The target is a member of the RidA protein family, and the binder is a nanobody of 113 residues. The site is a mostly helical patch of the target, bordered by loops.

Target sequence: MSINRRRQIMAEATYMNPSGIADPSPSGFTAVVKAGNTVYIAGMVAQDENGNVVGAGDAEAQTRQIWHNIGVAVAAAGGSLADIVKTTTYVTGIEHGAAVRKVRGELFPSNPPTSTLLVVSELANPAYVVEIESIAVVG

Starting nanobody: DVQLQASGGGSVQAGGSLRLSCVASQNLDSFVDMGWYRQVPGSQRERVALIFSRLTIYAGSVEGRFTISRDNAKNSIYLQMNNLKPEDSAVYYCRALSVNEYWGQGTQVTVSS

The predicted pose of the binder on its target:
């Protein structure tokens, strides 16, 4: 691939770490990448913009904070929560699924995004019981 | 420029109620979120309540006692504060978030025991 084609490929993706959510750059990844009309949003946990844990062990409080973080992320890419088309949710116990569904139902009364829900052994910090990664289509 | 005007603070005895108001200079749908923060001298501002899309978030210390709401026709959000405690005494600030962060002027809440 020529240098011009590499530059063209790189110019098709925009990398963003917006204010209003915790900055992942010290951890070596990007919160939001927009490639064409597709927006890739990093897995979000229930941390506020300063990196503090919100609602330790509380799946509903955590899910609400996670969706706030996704909302900030997609807005940086020019979209809104209505543009979220795909989610993957990781919980540390099946009992947390009800809270995830409750908050999603409040947020998306029509046209909810696609959904995968998985039970995992642990998330990066034991205070987190929910993590959600998502994809948006804007424009 | 976005301007936010907060009001409704005052002095009240423990167990009392106050309602804070914040008027924005533009339509609220232009923001990702709006919310209330509070600060005592010498401390960082702490988040009290957020409202975004169809969801609300509360600090654990105020849940069940405080209610955030919004009125798009008046470009306003409100914080209804019930069963106030002395530890709720602080300067309260409204905030709006878009691509930039905007803060209102503070309004003092003082709760005496």
């Amino acid at each position: 691939m020529s240098i011009n084609r590499r530059r063209q490929i790189m110019a098709e993706a925009t990398y963003m770490n917006p204010s209003g959510i915790a900055d992942p750059s010290p951890s070596g990844f990007t919160a939001v990448v927009k490639a064409g009309n597709t927006v890739y949003i990093a897995g979000m946990v229930a941390q506020d913009e300063n990196g503090n844990v919100v609602g330790a062990g509380d799946a509903e409080a955590q899910t609400r904070q996670i969706w706030h973080n996704i909302g900030v992320a997609v807005a940086a890419a020019g979209g809104s929560l209505a543009d979220i088309v795909k989610t993957t949710t990781y919980v540390t116990g099946i009992e947390h699924g009800a809270a995830v569904r409750k908050v999603r139902g409040e947020l998306f009364p029509s046209n909810p995004p696609t959904s995968t829900l998985l039970v995992v052994s642990e998330l990066a910090n034991p205070a987190y019981v929910v993590e959600i990664e998502s994809i948006a289509v804007v424009g | 420029d976005v301007q936010l005007q907060a009001s409704g603070g005052g002095s009240v005895q423990a167990g009392g109620s106050l309602r804070l108001s914040c008027v924005a200079s533009q339509n609220l749908d232009s923001f990702v979120d709006m919310g209330w923060y509070r600060q005592v001298p010498g401390s960082q501002r702490e988040r009290v309540a957020l409202i975004f899309s169809r969801l609300t978030i509360y600090a654990g210390s105020v849940e069940g006692r405080f209610t955030i709401s919004r009125d798009n026709a008046k470009n306003s959000i409100y914080l209804q504060m019930n069963n106030l405690k002395p530890e709720d005494s602080a300067v309260y600030y409204c905030r709006a978030l878009s691509v930039n962060e905007y803060w209102g002027q503070g309004t003092q809440v003082t709760v005496s025991s």

Numbering runs sequentially along each chain, with no antibody scheme. Every structure and binding verdict here comes from computation, and none from measurement. Each design modifies the current lead, the best design so far, which at first is the starting nanobody.

## Design 1: F52L

Does F52L bind the target better than the starting nanobody, worse, or the same?

Prediction: Far worse. The nanobody's F52, in CDR2, rests against the target's W67 and H68. With leucine, no reliable pose emerges. The starting interface may depend on a broad ring meeting those aromatic side chains.

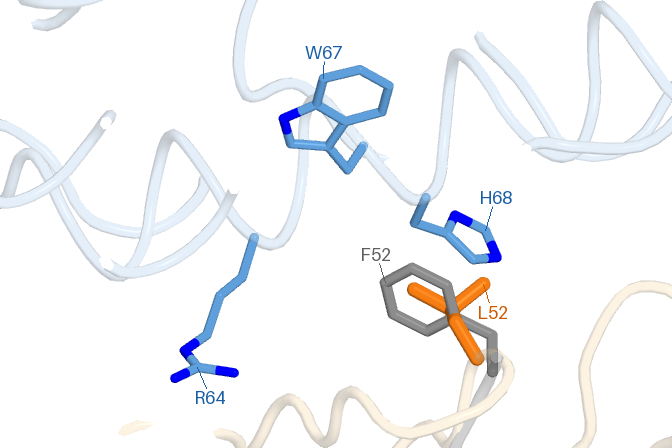
F52L overlaid on the earlier pose near target R64, W67 and H68, with the old side chain gray, the new one orange and target residues blue. Here and below, any dashes link polar atoms that lie close in one sampled model; a bond that most other predictions lack is treated as absent in the text.

## Design 2: L50N+F52L

How does L50N+F52L compare with the current lead in affinity?

Prediction: It falls far short. Both CDR2 residues originally lie against target H68, and the variant has no dependable pose. F52L was already costly, so this pair says little about L50N.

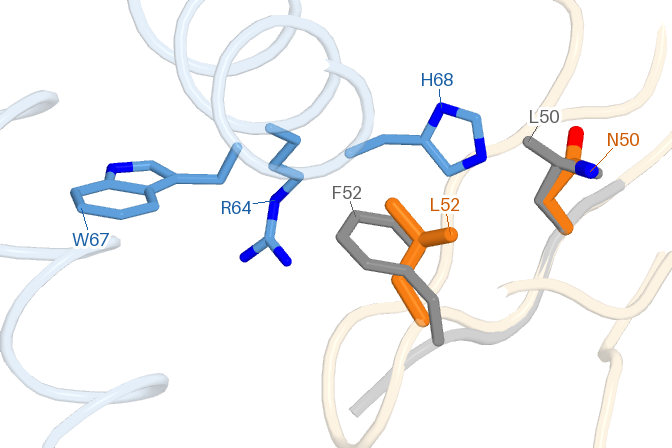
L50N+F52L overlaid on the earlier pose, with target R64, W67 and H68.

## Design 3: L50N

Is L50N alone the better binder?

Prediction: No, much worse. This substitution is also enough to leave the pose uncertain. Asparagine is close to leucine in size but polar, which suggests that target H68 needs a nonpolar neighbor here.

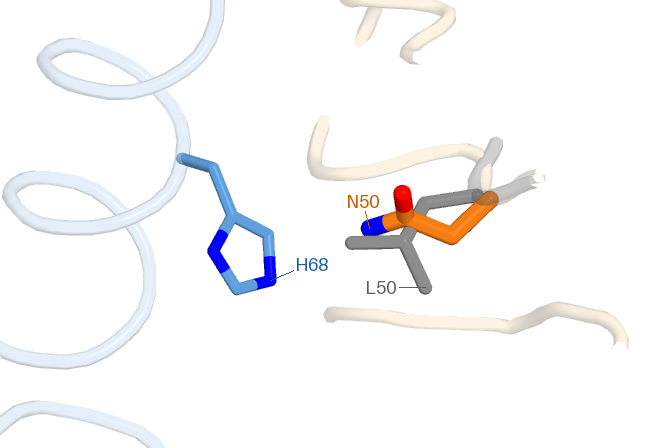
L50N overlaid on the earlier pose, beside target H68.

## Design 4: R54Y

Is R54Y better, worse, or the same for binding?

Prediction: Far worse. R54 in CDR2 lies along target E106, L107 and P109, where a helix gives way to a loop. Tyrosine yields no convincing pose, perhaps because a rigid, neutral ring cannot follow that surface as flexible, charged arginine does.

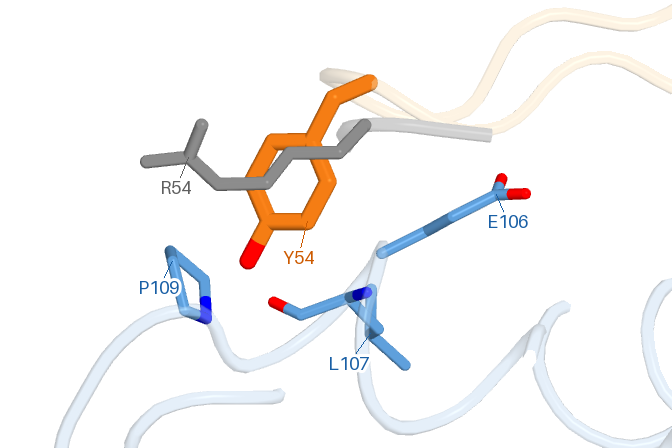
R54Y overlaid on the earlier pose, with target E106, L107 and P109.

## Design 5: L55K

Where does L55K stand against the current lead?

Prediction: Far behind. L55 in CDR2 meets the target's hydrophobic V103 and L107. Lysine would bring a charge into that greasy patch, a plausible reason why the variant finds no settled pose.

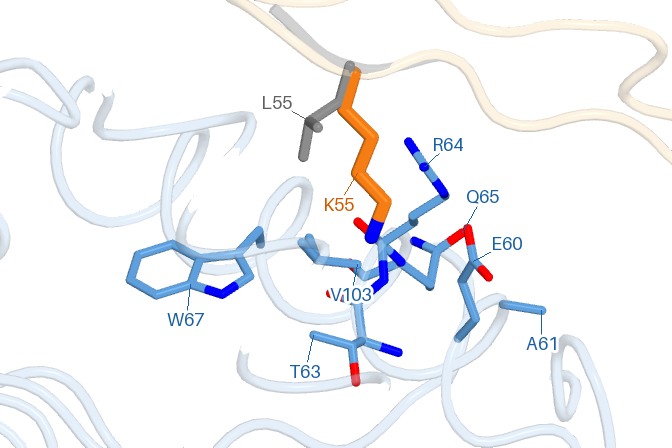
L55K overlaid on the earlier pose, with target residues including R64, W67 and V103.

## Design 6: V99A

Does V99A make the stronger binder?

Prediction: Yes, by a wide margin. V99 in CDR3 has no consistent target contact, and alanine only grazes target S19. More changes in CDR2: F52 reaches target L81, L55 meets W67, and the backbone of T56 hydrogen-bonds to R64, while R54 loses E106.

The smaller side chain may let the whole nanobody seat differently, since its own contact hardly explains the gain. V99A becomes the current lead.

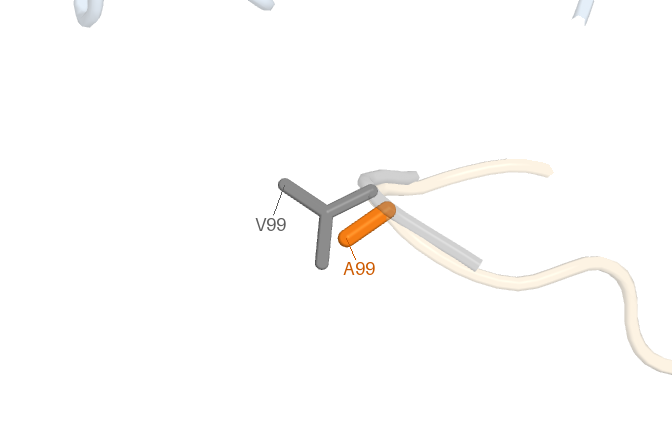
V99A in close-up, with no target residue near enough to draw.

## Design 7: L50N

With A99 in place, is L50N better, worse, or the same?

Prediction: Far worse again. Replacing the leucine that lies against target H68 leaves no trustworthy pose. The apparent need for a nonpolar side chain persists in this background.

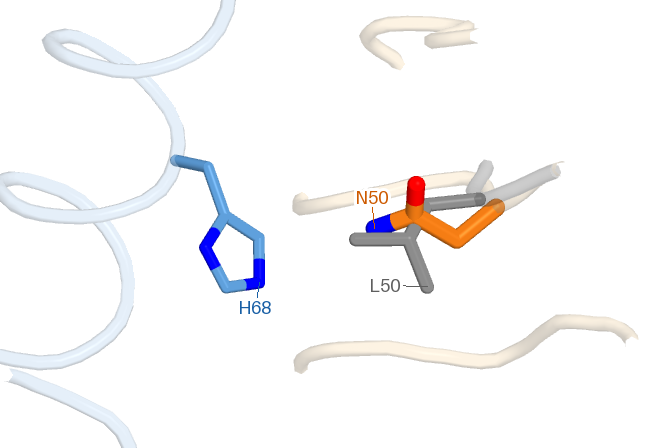
L50N overlaid on the earlier design's pose, next to target H68.

## Design 8: I57H+L97I

How does the affinity of I57H+L97I compare with the current lead's?

Prediction: It is much weaker. I57 in CDR2 leans on target R64, while L97 in CDR3 brushes G20 and V72. Histidine adds a polar ring and isoleucine moves a branch toward the backbone. The variant has no reliable pose, and either substitution could be responsible.

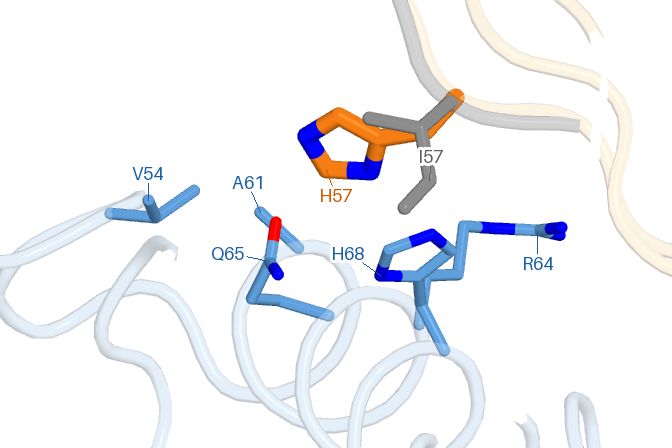
I57H overlaid on the earlier pose, with target V54, A61, R64, Q65 and H68.

## Design 9: V32A

Is V32A an improvement in binding?

Prediction: No, it is far worse. V32 in CDR1 sits against target V72, whereas alanine only skims G71, V72 and A75. The backbone hydrogen bond from T56 to target R64 also disappears. Valine's extra bulk probably helps brace the nanobody on this helix.

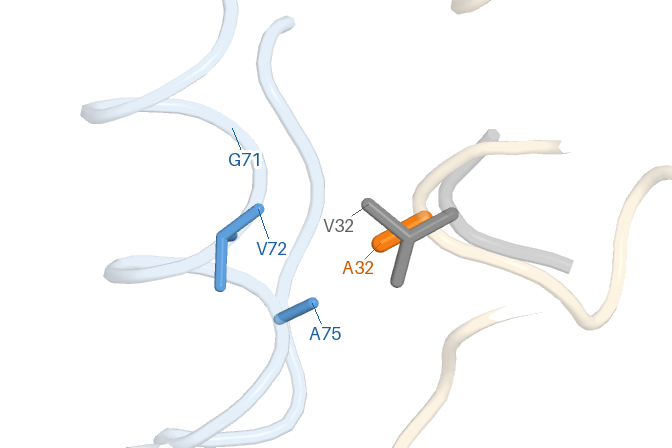
V32A with target G71, V72 and A75.

## Design 10: R54W

Does R54W bind better, worse, or the same?

Prediction: Far worse. In the current lead, R54 rests on target L107 and P109. Tryptophan, like tyrosine, gives no dependable pose. Both rings remove charge and flexibility together, so it is unclear which loss matters.

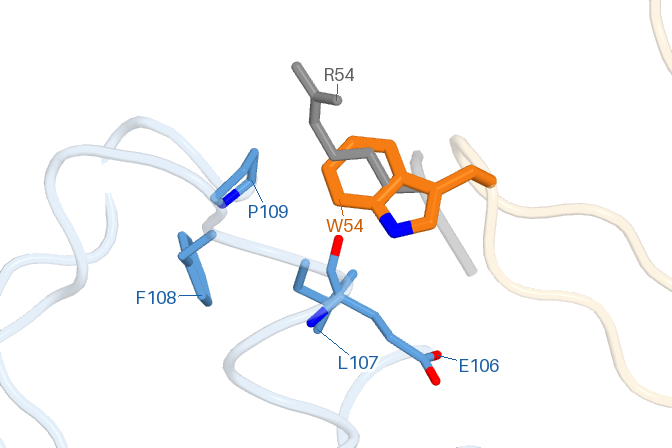
R54W with target E106, L107, F108 and P109.

## Design 11: L55R

How does L55R measure up to the current lead?

Prediction: It falls far short. L55 now nestles among target W67, V103 and L107, and arginine leaves the pose unresolved. Together with L55K, this suggests that a long, positive side chain does not suit this hydrophobic patch.

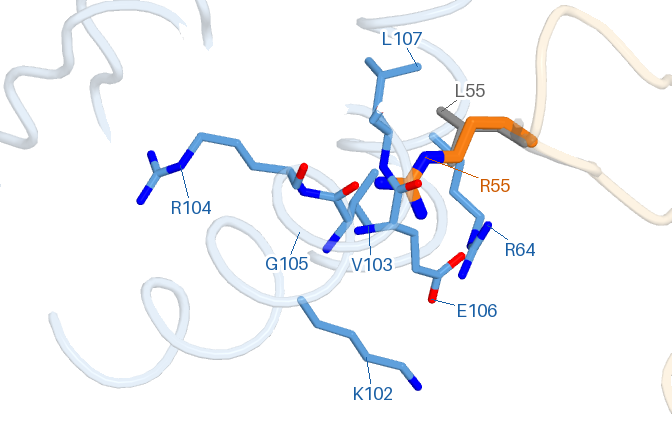
L55R overlaid on the earlier pose, with target residues including R64, V103 and L107.

## Design 12: R95M

Is R95M the better binder?

Prediction: No, much worse. R95 in CDR3 forms a salt bridge with E49 on a target loop. Methionine is long but uncharged and makes no lasting contact, and F52 also loses target L81. The charge pair appears to be an important anchor.

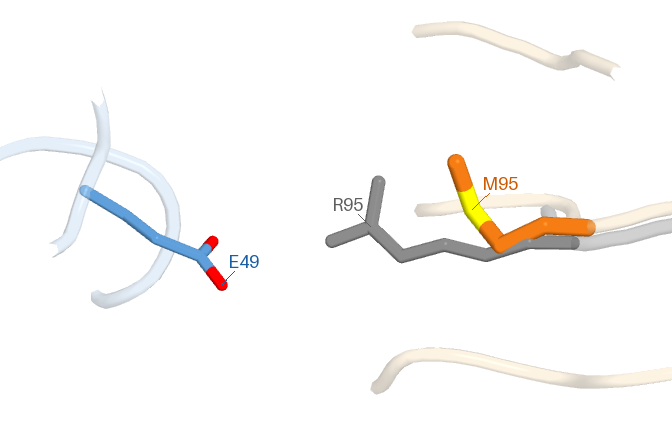
R95M with target E49.

## Design 13: E101S

Is E101S better, worse, or the same for binding?

Prediction: Better. E101 in CDR3 puts a negative charge near the target's negative E49. Serine makes no steady contact, so the likely benefit is relief from repulsion. The backbone of A99 also gains a hydrogen bond to target S19. The current lead is now V99A+E101S.

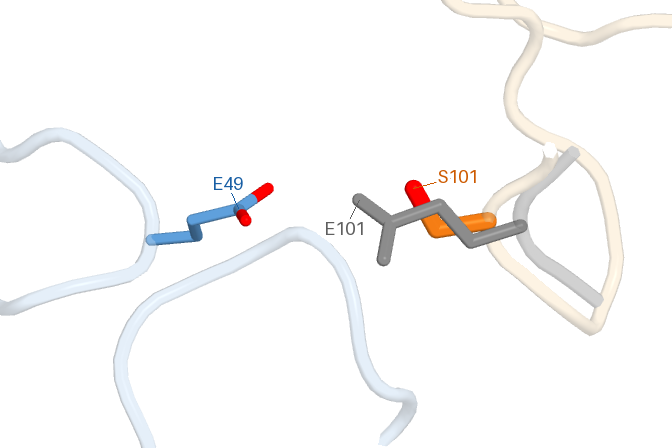
E101S with target E49.

## Design 14: T56V

How does T56V compare with the current lead in affinity?

Prediction: It matches it closely. This CDR2 position hydrogen-bonds to target R64 through its backbone, and the similarly shaped valine keeps that bond. Threonine's hydroxyl seems dispensable, but with no clear gain, T56 stays.

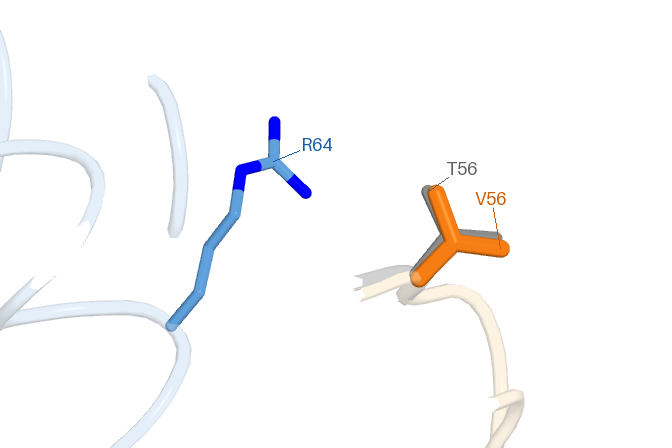
T56V with target R64.

## Design 15: T56L+I57E

Does T56L+I57E give the stronger binder?

Prediction: No, a far weaker one. L56 lacks the backbone bond to target R64. E57 still touches R64, without a salt bridge, but loses isoleucine's contact with Q65.

Elsewhere, V32, F52 and A99 pick up target G71, L107 and A76, respectively. Meanwhile R54 loses L107, L55 loses V103, and A99 loses its bond to S19. The interface seems to shift unfavorably, though neither substitution can be singled out.

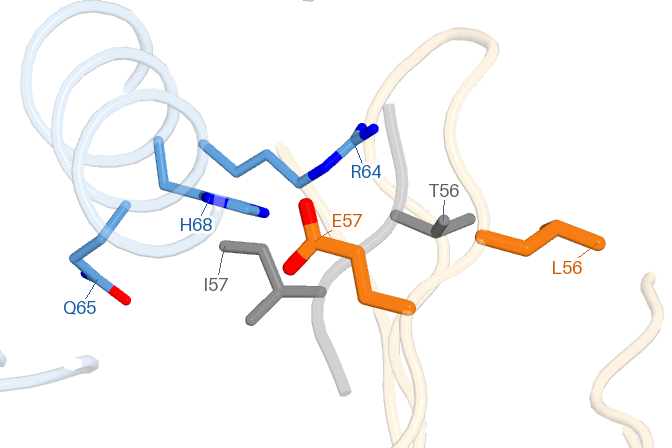
T56L+I57E with target R64, Q65 and H68.

## Design 16: F52L

On the V99A+E101S background, is F52L better, worse, or the same?

Prediction: Worse. Leucine keeps target H68 and L81 but trades W67 for G71. V32 gains target A75, and L55 gains R64 and H68 while losing V103. Unlike in design 1, a pose survives, perhaps because the improved CDR3 makes the ring's loss easier to absorb. The current lead is unchanged.

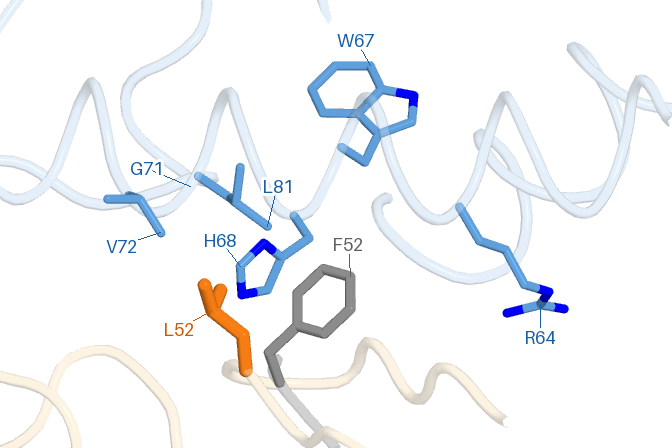
F52L with target R64, W67, H68, G71, V72 and L81.

## Design 17: D33S+F52L

How does D33S+F52L compare with the current lead?

Prediction: It outperforms it and becomes the new lead. In CDR1, S33 touches and hydrogen-bonds to target H68 just as D33 did, and the other contact changes repeat those of design 16.

That comparison credits D33S with the gain when L52 is present, although the contacts do not explain why. A small, neutral partner may be easier to bury against H68 than a charged one. D33S is never tested with F52.

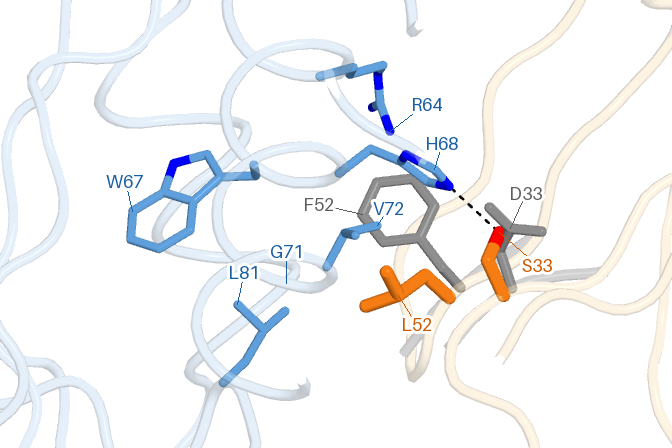
D33S+F52L with target R64, W67, H68, G71, V72 and L81.

## What this target wants

The best design is D33S+F52L+V99A+E101S. It has a confidently modelled interface and is predicted to bind far better than the starting nanobody.

Final sequence: DVQLQASGGGSVQAGGSLRLSCVASQNLDSFVSMGWYRQVPGSQRERVALILSRLTIYAGSVEGRFTISRDNAKNSIYLQMNNLKPEDSAVYYCRALSANSYWGQGTQVTVSS

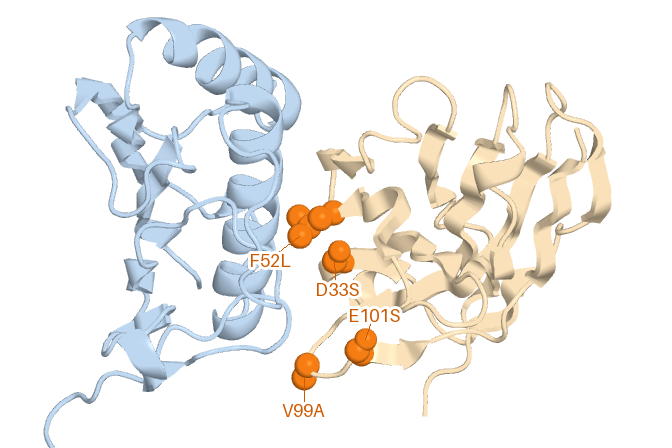
The final complex, with the target pale blue, the nanobody pale orange and side chains that differ from the start as orange spheres.

The predictions favor an interface centered on target H68, surrounded by the nanobody's nonpolar L50, L52, L55 and I57 and a hydrogen bond from S33. Leucine at 52 comes out ahead only alongside S33, and with D33, phenylalanine is preferred. Nearby, the models favor valine at 32 against target V72 and flexible arginine at 54 along L107 and P109. Threonine or valine at 56 preserves the backbone bond to target R64.

In CDR3, they favor arginine at 95 to pair with target E49, neutral serine at 101, and a small alanine at 99 near target S19.

The changes to avoid, by these predictions, are asparagine at 50, aromatic rings at 54, positive charges at 55, shrinking V32, removing the charge at 95, and placing an acid at 101 beside the target's E49.